Researcher: The target is a heme-binding protein from Marinobacter.

Target sequence: MNQTIQNSFVQPHLKLTETAVIDLLNAAIAQADQLGFQAAVSVYDSSGLLLGFLRMPGAFLVSSELSQRKARCAAGLGIDPETVEMVLSEEAARVRDGLRRSADFTLIRGGLPLYWEGSLVGGIGVSGGTESQDLDCVTGAIESVKGFHSSLQSE

Starting binder: GKSSRRRRMRRIVKEARRLAKEDIRKETGKDYDDSEDYAELSPGDYRFFFKMIYYVRKILREEN

Modeller: All structures and binding changes here are computed predictions, not measurements.

Researcher: The first trial makes F49L and M52F in the binder's second helix. Phe49 packs against target Leu77, Val87, Leu88 and Leu99, and Met52 against Val87. Gain, loss, or wash?

Modeller: A predicted loss, so the starting design remains the baseline. The variant has no reliable pose. Shrinking one hydrophobic side chain while enlarging another may spoil the fit, but their effects can't be separated here.

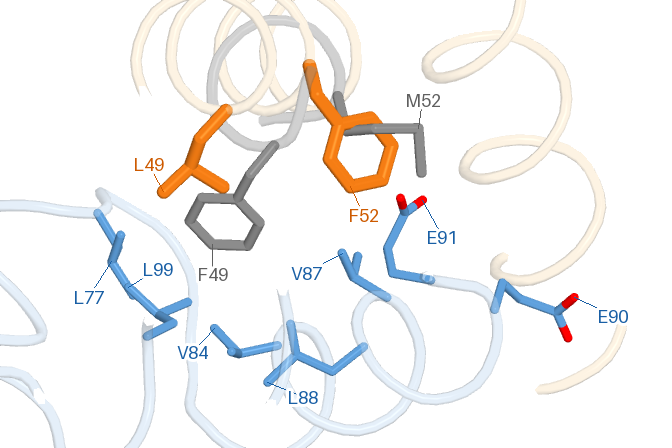
F49L and M52F near target Leu77, Val87, Leu88 and Leu99, with old side chains gray, new ones orange and target residues blue. Only one of the repeated predictions is pictured each time, with dashes for its possible hydrogen bonds; only those that persist from model to model count as bonds in the text.

Researcher: Tell me if Y32D with R57Q compromises binding. Tyr32 grazes target Glu91, Arg94 and Val95; Arg57 lies against Gly78, Ile79 and Leu152.

Modeller: No, predicted binding is about the same, and the baseline stays. Asp32 makes no lasting contact, while Gln57 hydrogen-bonds to the backbone of target Leu77 and packs on Ile79. Gains and losses elsewhere may cancel.

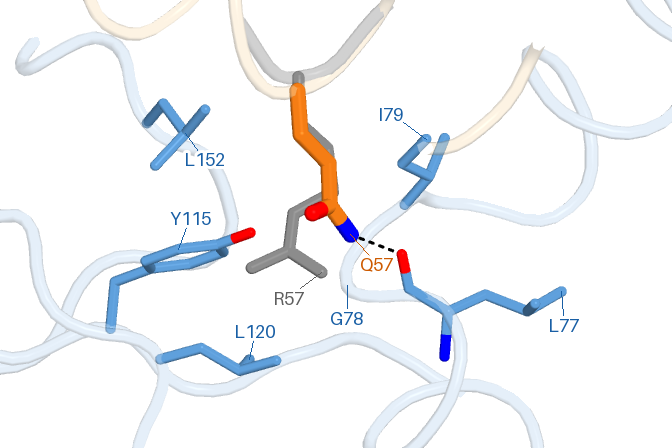
R57Q beside target Leu77, Gly78, Ile79 and Leu152.

Researcher: Take R5N with D34V. Arg5 forms a salt bridge with target Glu155, and Asp34 brushes Ala92 and Arg94. Stronger or weaker?

Modeller: Neither; it is predicted to bind equivalently and isn't kept. Asn5 loses the bridge, while Val34 packs against target Arg94 and Val95, possibly compensating.

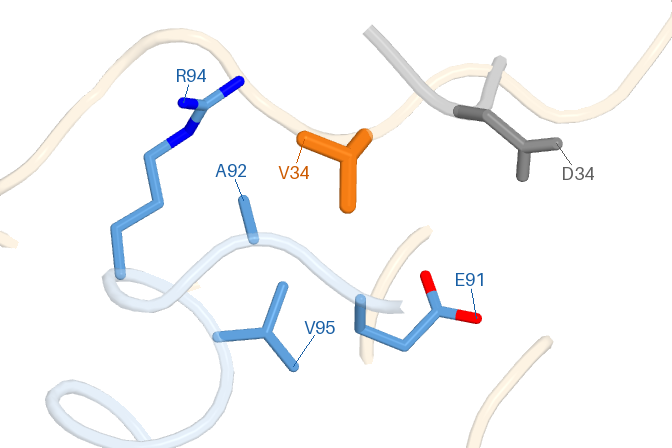
D34V near target Glu91, Ala92, Arg94 and Val95.

Researcher: Do Y38S and Y46R reduce the hold? Tyr38, in the binder's loop, has no stable contact, and Tyr46 only skims target Leu99.

Modeller: No, the modelled hold becomes firmer, making this the baseline. Ser38 just reaches target Arg94 and Arg46 touches nothing consistently, so their contacts don't explain it. Elsewhere, binder Arg17 gains a salt bridge to target Glu91, and binder Phe49 reaches Val84.

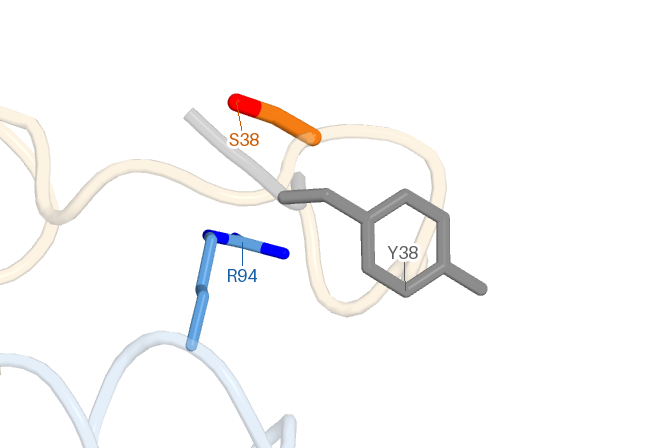
Y38S with target Arg94.

Researcher: In the second helix, Asp45 forms a salt bridge with target Arg94 and packs on Val95. Quick check on D45S: gain, loss, or wash?

Modeller: A computed loss, so it is dropped. Ser45 still meets target Val95, but a short, neutral side chain can't balance Arg94's positive charge, which is the likely cost.

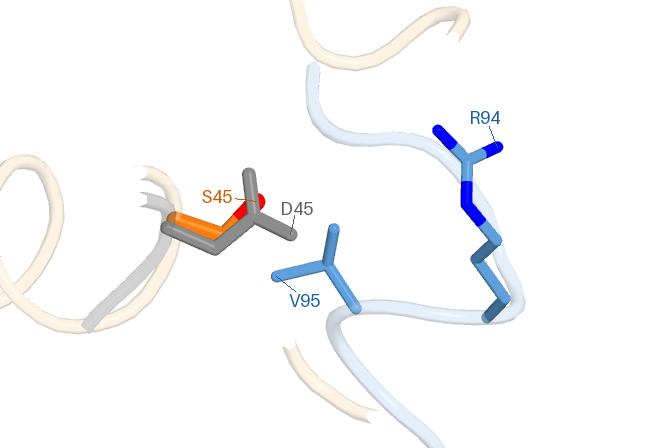
D45S beside target Arg94 and Val95.

Researcher: Does M9K with D45E compromise binding? Met9, in the first helix, rests on target Thr83, Met86 and Gln153, and Asp45 has its Arg94 bridge.

Modeller: Yes, severely in the prediction; the baseline stands. Glu45 keeps the bridge and the Val95 contact. Lys9 forms salt bridges with target Asp80 and Glu82 and packs on Met86 and Leu152, leaving Thr83 and Gln153. Exposed charge pairs may be poor payment for methionine's packing, though the longer Glu45 could also contribute.

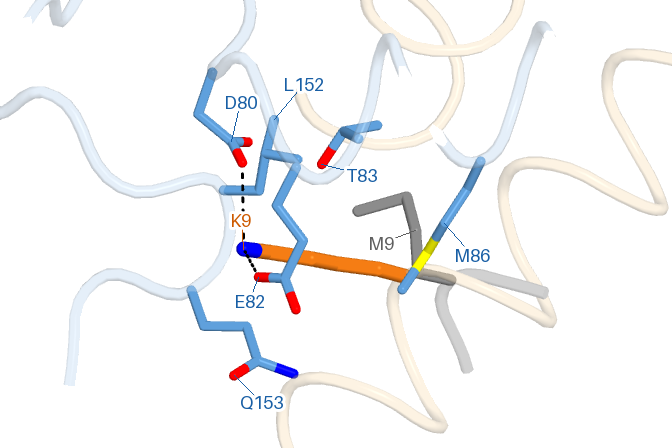
M9K among target Asp80, Glu82, Thr83, Met86, Leu152 and Gln153.

Researcher: Loop residue Asp37 makes only glancing contact with target Arg94. Is D37F a stronger binder than the baseline, or a weaker one?

Modeller: A far weaker one, as modelled, and it is set aside. Phe37 packs on target Val95, but binder Asp45 loses its Arg94 bridge, Phe48 its contact with Glu91, and Arg57 its contact with Leu152. The bulky ring probably shifts how the binder sits.

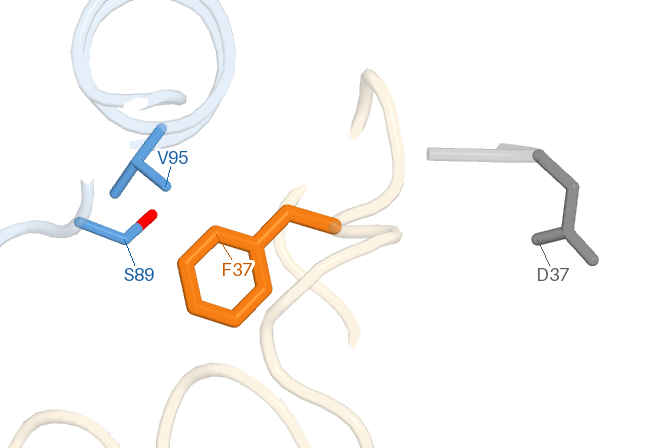
D37F near target Ser89 and Val95, with the old binder laid onto the new pose.

Researcher: Arg17, in the first helix, now pairs with target Glu91. Does R17K loosen the hold?

Modeller: No, the predicted hold tightens, and this becomes the baseline. Lys17 turns to target Glu90, adding packing and a backbone hydrogen bond to a salt bridge. Binder Lys14 also meets Glu90, and Phe49 extends to Glu91 and Val95. Lysine keeps the charge this acidic patch suits, and its smaller tip may let neighbours settle closer.

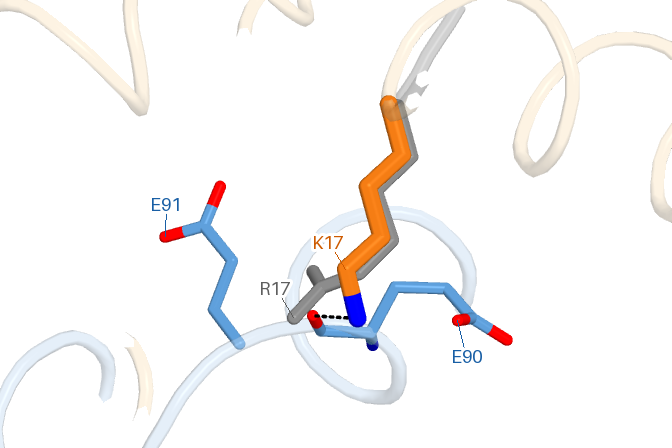
R17K with target Glu90 and Glu91.

Researcher: Now M52F alone, where Met52 lies against target Val87 and Glu91. Gain, loss, or wash?

Modeller: A large predicted loss, so methionine stays. No dependable pose emerges. Both residues are hydrophobic, which suggests shape matters: a flexible chain can follow the target's helix where a broad, rigid ring may not.

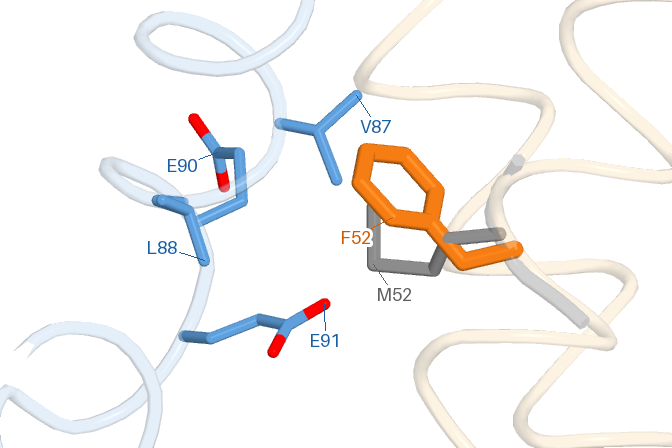
M52F near target Val87, Leu88, Glu90 and Glu91, with the variant laid onto the earlier design's pose.

Researcher: Tell me if E36A with F50L compromises binding. Glu36 packs on target Ala92 and hydrogen-bonds to Ala93's backbone; Phe50 packs on Leu77.

Modeller: Yes, computed binding is compromised, and neither edit is kept. Ala36 makes a backbone hydrogen bond to target Arg94, but binder Ser35 loses its own, and Leu50 falls away from Leu77. Either shortened side chain could be responsible.

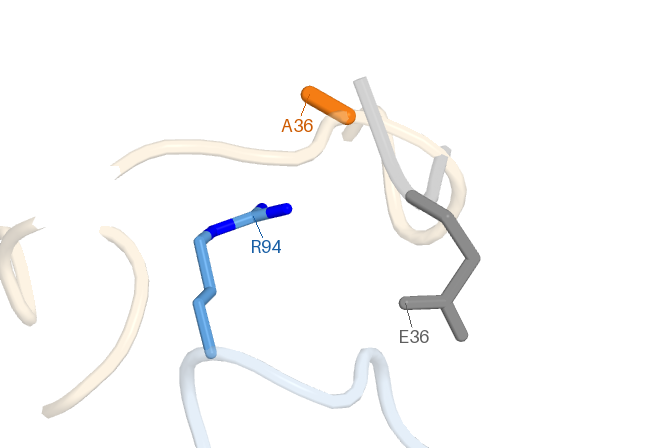
E36A near target Arg94, with the old binder laid onto the new pose.

Researcher: What about I53V with Y55F? Ile53 touches target Leu77, Ile79 and Val87, while Tyr55 has no persistent contact. Stronger or weaker?

Modeller: Much stronger in the prediction, giving a new baseline. Val53 keeps target Leu77 and Ile79 but releases Val87, Phe55 stays off the interface, and binder Lys14 gains a salt bridge to Glu90. Losing a methyl group might ease crowding, or losing the hydroxyl might help the binder's own packing; neither edit can take sole credit.

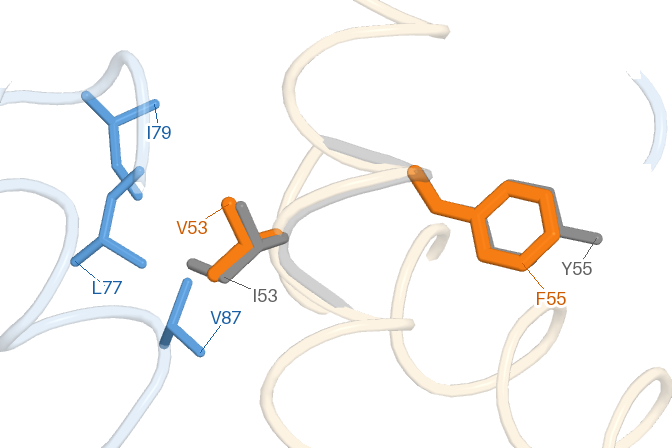
I53V and Y55F, with target Leu77, Ile79 and Val87.

Researcher: Does R5S with M52F reduce the hold? Arg5 now only skirts target Gln153, Ser154 and Glu155, and Met52 still covers Val87 and Glu91.

Modeller: Yes, the expected hold is greatly reduced, and the baseline is unchanged. Ser5 hydrogen-bonds to target Gln153, and Phe52 meets Val87, Glu90 and Glu91. However, binder Val13, Asp45 and Phe49 each lose a packing contact. Given its result alone, the ring is the likelier cause, perhaps by displacing neighbours.

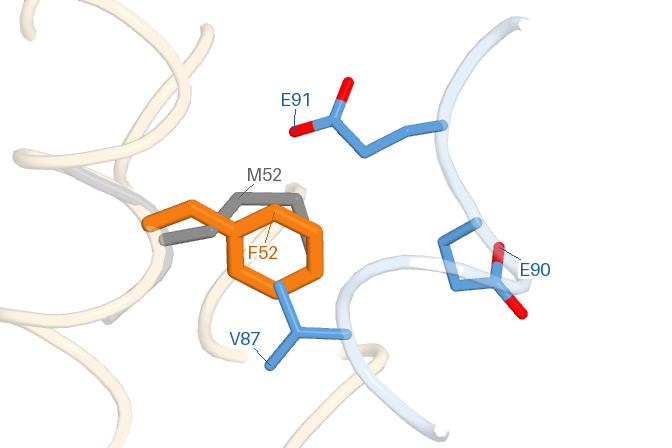
M52F beside target Val87, Glu90 and Glu91.

Researcher: Quick check on E36A with M52F, replacing the side chains at target Ala92 and Ala93, and at Val87 and Glu91: gain, loss, or wash?

Modeller: A heavy modelled loss, and it is discarded. The pose is too uncertain to read contacts from. That fits the other Phe52 variants, though it says little about Ala36.

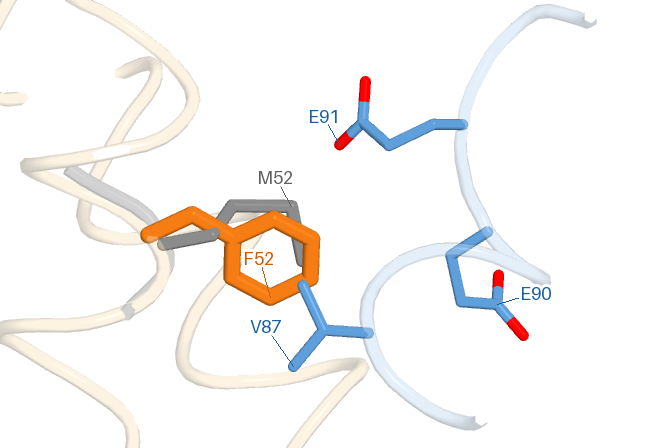
M52F with target Val87, Glu90 and Glu91.

Researcher: Does E36A by itself compromise binding? Glu36 still contacts target Ala92 and Ala93.

Modeller: Yes, predicted binding weakens, so glutamate stays. Ala36 merely brushes target Arg94. Glutamate's length and its ability to accept a backbone hydrogen bond probably help fasten the binder's loop to the target's.

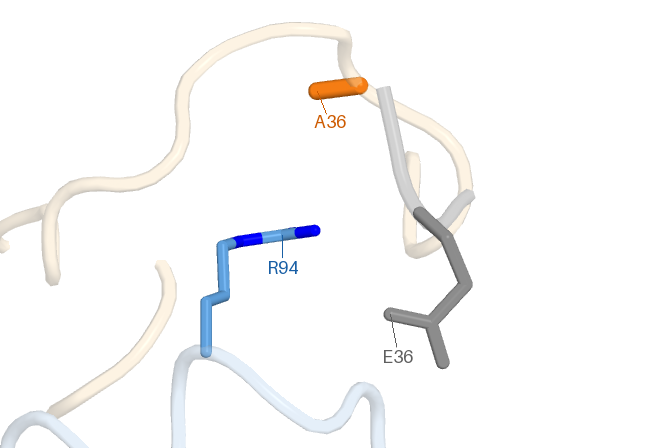
E36A by target Arg94, with the old binder laid onto the new pose.

Researcher: Consider F50M with L60G. Phe50 rests on target Leu77, and Leu60 on Leu152 and Gln153. A stronger binder or a weaker one?

Modeller: A weaker one by prediction, and it isn't carried forward. Met50 keeps target Leu77, but Gly60 hardly reaches Leu152, and binder Arg61 loses that residue too. Glycine offers no side chain and tends to loosen helices, making it the more plausible cause, although it isn't isolated.

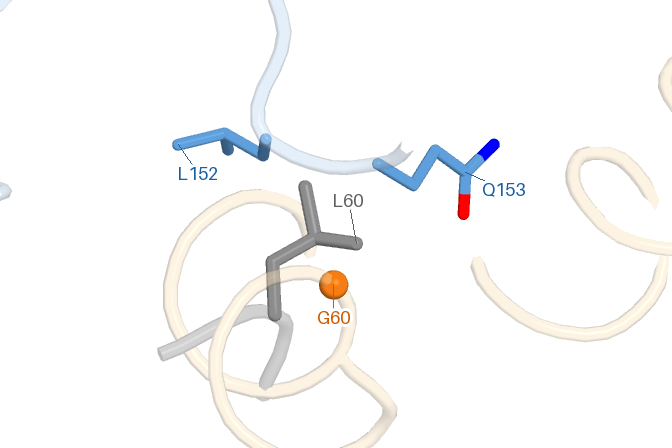
L60G near target Leu152 and Gln153.

Researcher: Do F49R and R57A reduce the hold? Phe49 now sits among target Leu77, Val84, Val87, Leu88, Glu91, Val95 and Leu99. Arg57 hydrogen-bonds to Leu77's backbone and packs on Gly78, Ile79 and Leu152.

Modeller: Yes, the computed hold drops sharply, and the baseline remains. There is no trustworthy pose. Burying a charge in that mostly hydrophobic pocket is probably costly, and alanine is too short to do Arg57's job.

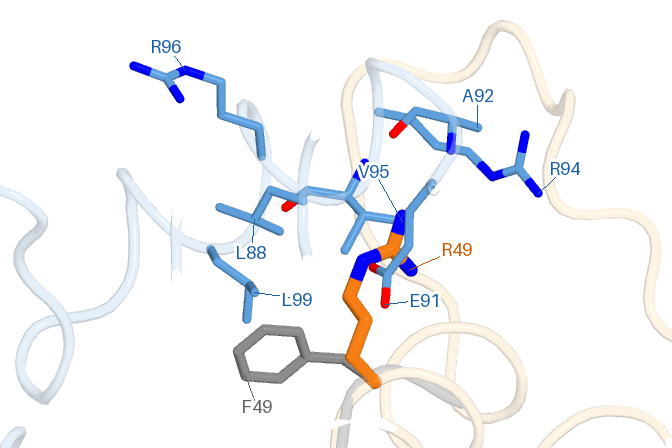
F49R near target Leu88, Glu91, Val95 and Leu99, with the variant laid onto the earlier design's pose.

Researcher: Take Y32F with F49H. Tyr32 lightly touches target Arg94 and Val95, and Phe49 fills that pocket. Gain, loss, or wash?

Modeller: A large predicted loss, so both are dropped. Phe32 has no regular contact. His49 hydrogen-bonds to target Glu91 and packs on it, Val95 and Leu99, but lets go of Leu77, Val84, Val87 and Leu88. The smaller, polar ring seems to leave the pocket underfilled.

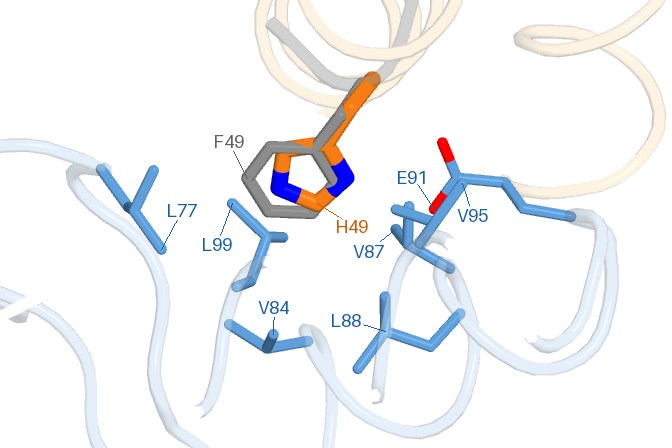
F49H among target Leu77, Val84, Val87, Leu88, Glu91, Val95 and Leu99.

Researcher: Tell me if D33A with F50I compromises binding. Asp33's backbone hydrogen-bonds to target Arg94, and Phe50 meets Leu77.

Modeller: Yes, modelled binding suffers greatly; the baseline holds. Neither new residue keeps a contact, and binder Val13, Lys17 and Asp45 lose interactions too. Alanine has the same backbone, so the missing bond suggests the loop moves, but either edit could drive the decline.

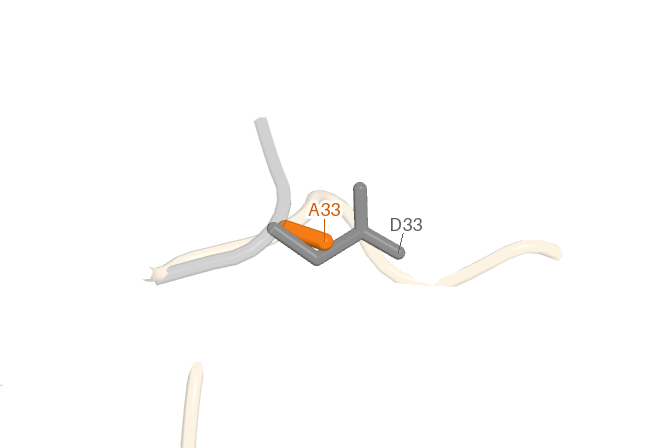
D33A, with no target residue close enough to be drawn.

Researcher: And R10K with F49H? Arg10 grazes target Met86, and Phe49 occupies the hydrophobic pocket. Stronger or weaker?

Modeller: Predicted to be weaker, and not kept. Lys10 likewise grazes target Met86, while His49 again trades much of the hydrophobic packing for a hydrogen bond to Glu91. That shared change likely hurts both histidine variants, with the accompanying edits perhaps explaining the difference in size.

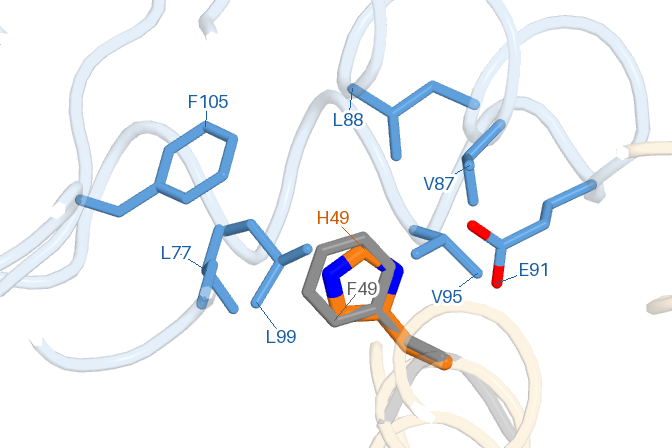
F49H near target Leu77, Val87, Leu88, Glu91, Val95, Leu99 and Phe105.

Researcher: Which design is best overall?

Modeller: The one carrying R17K, Y38S, Y46R, I53V and Y55F. It has a confidently modelled interface and is predicted to bind far better than the start.

Final binder: GKSSRRRRMRRIVKEAKRLAKEDIRKETGKDYDDSEDSAELSPGDRRFFFKMVYFVRKILREEN

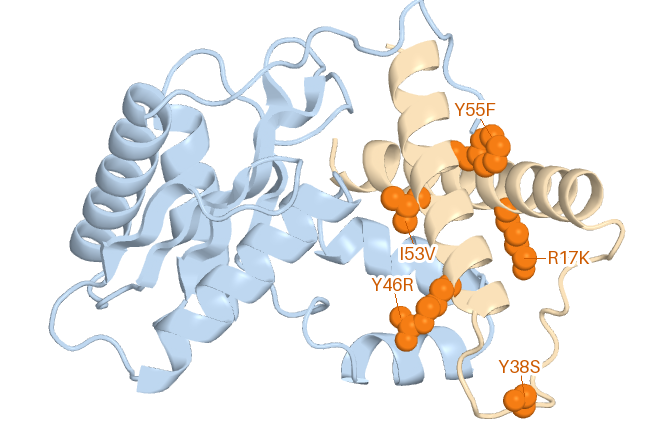
The final complex, with the target pale blue, the binder pale orange and side chains that differ from the start as orange spheres.

Researcher: What does this target want from a binder?

Modeller: The predictions favor a closely fitted hydrophobic centre. Binder Phe49 fills the pocket lined by target Leu77, Val84, Val87, Leu88, Val95 and Leu99. Around it, they favor flexible Met52 against Val87, Phe50 against Leu77, and compact Val53, which arrived with Phe55, against Leu77 and Ile79. Binder Met9 and Val13 cover target Met86, while Arg57 and Leu60 meet Leu152.

At the rim they favor matched polar groups: binder Lys14 and Lys17 at target Glu90, Asp45 at Arg94, and a loop that presents Glu36 to Ala93's backbone and the backbones of Asp33 and Ser35 to Arg94.

They disfavor phenylalanine at binder positions 37 and 52 and short, neutral replacements at 36 and 45. On evidence from paired edits, they also disfavor smaller or polar residues at 49, lysine at 9 and glycine at 60. A new contact is a poor bargain if it unsettles the existing fit.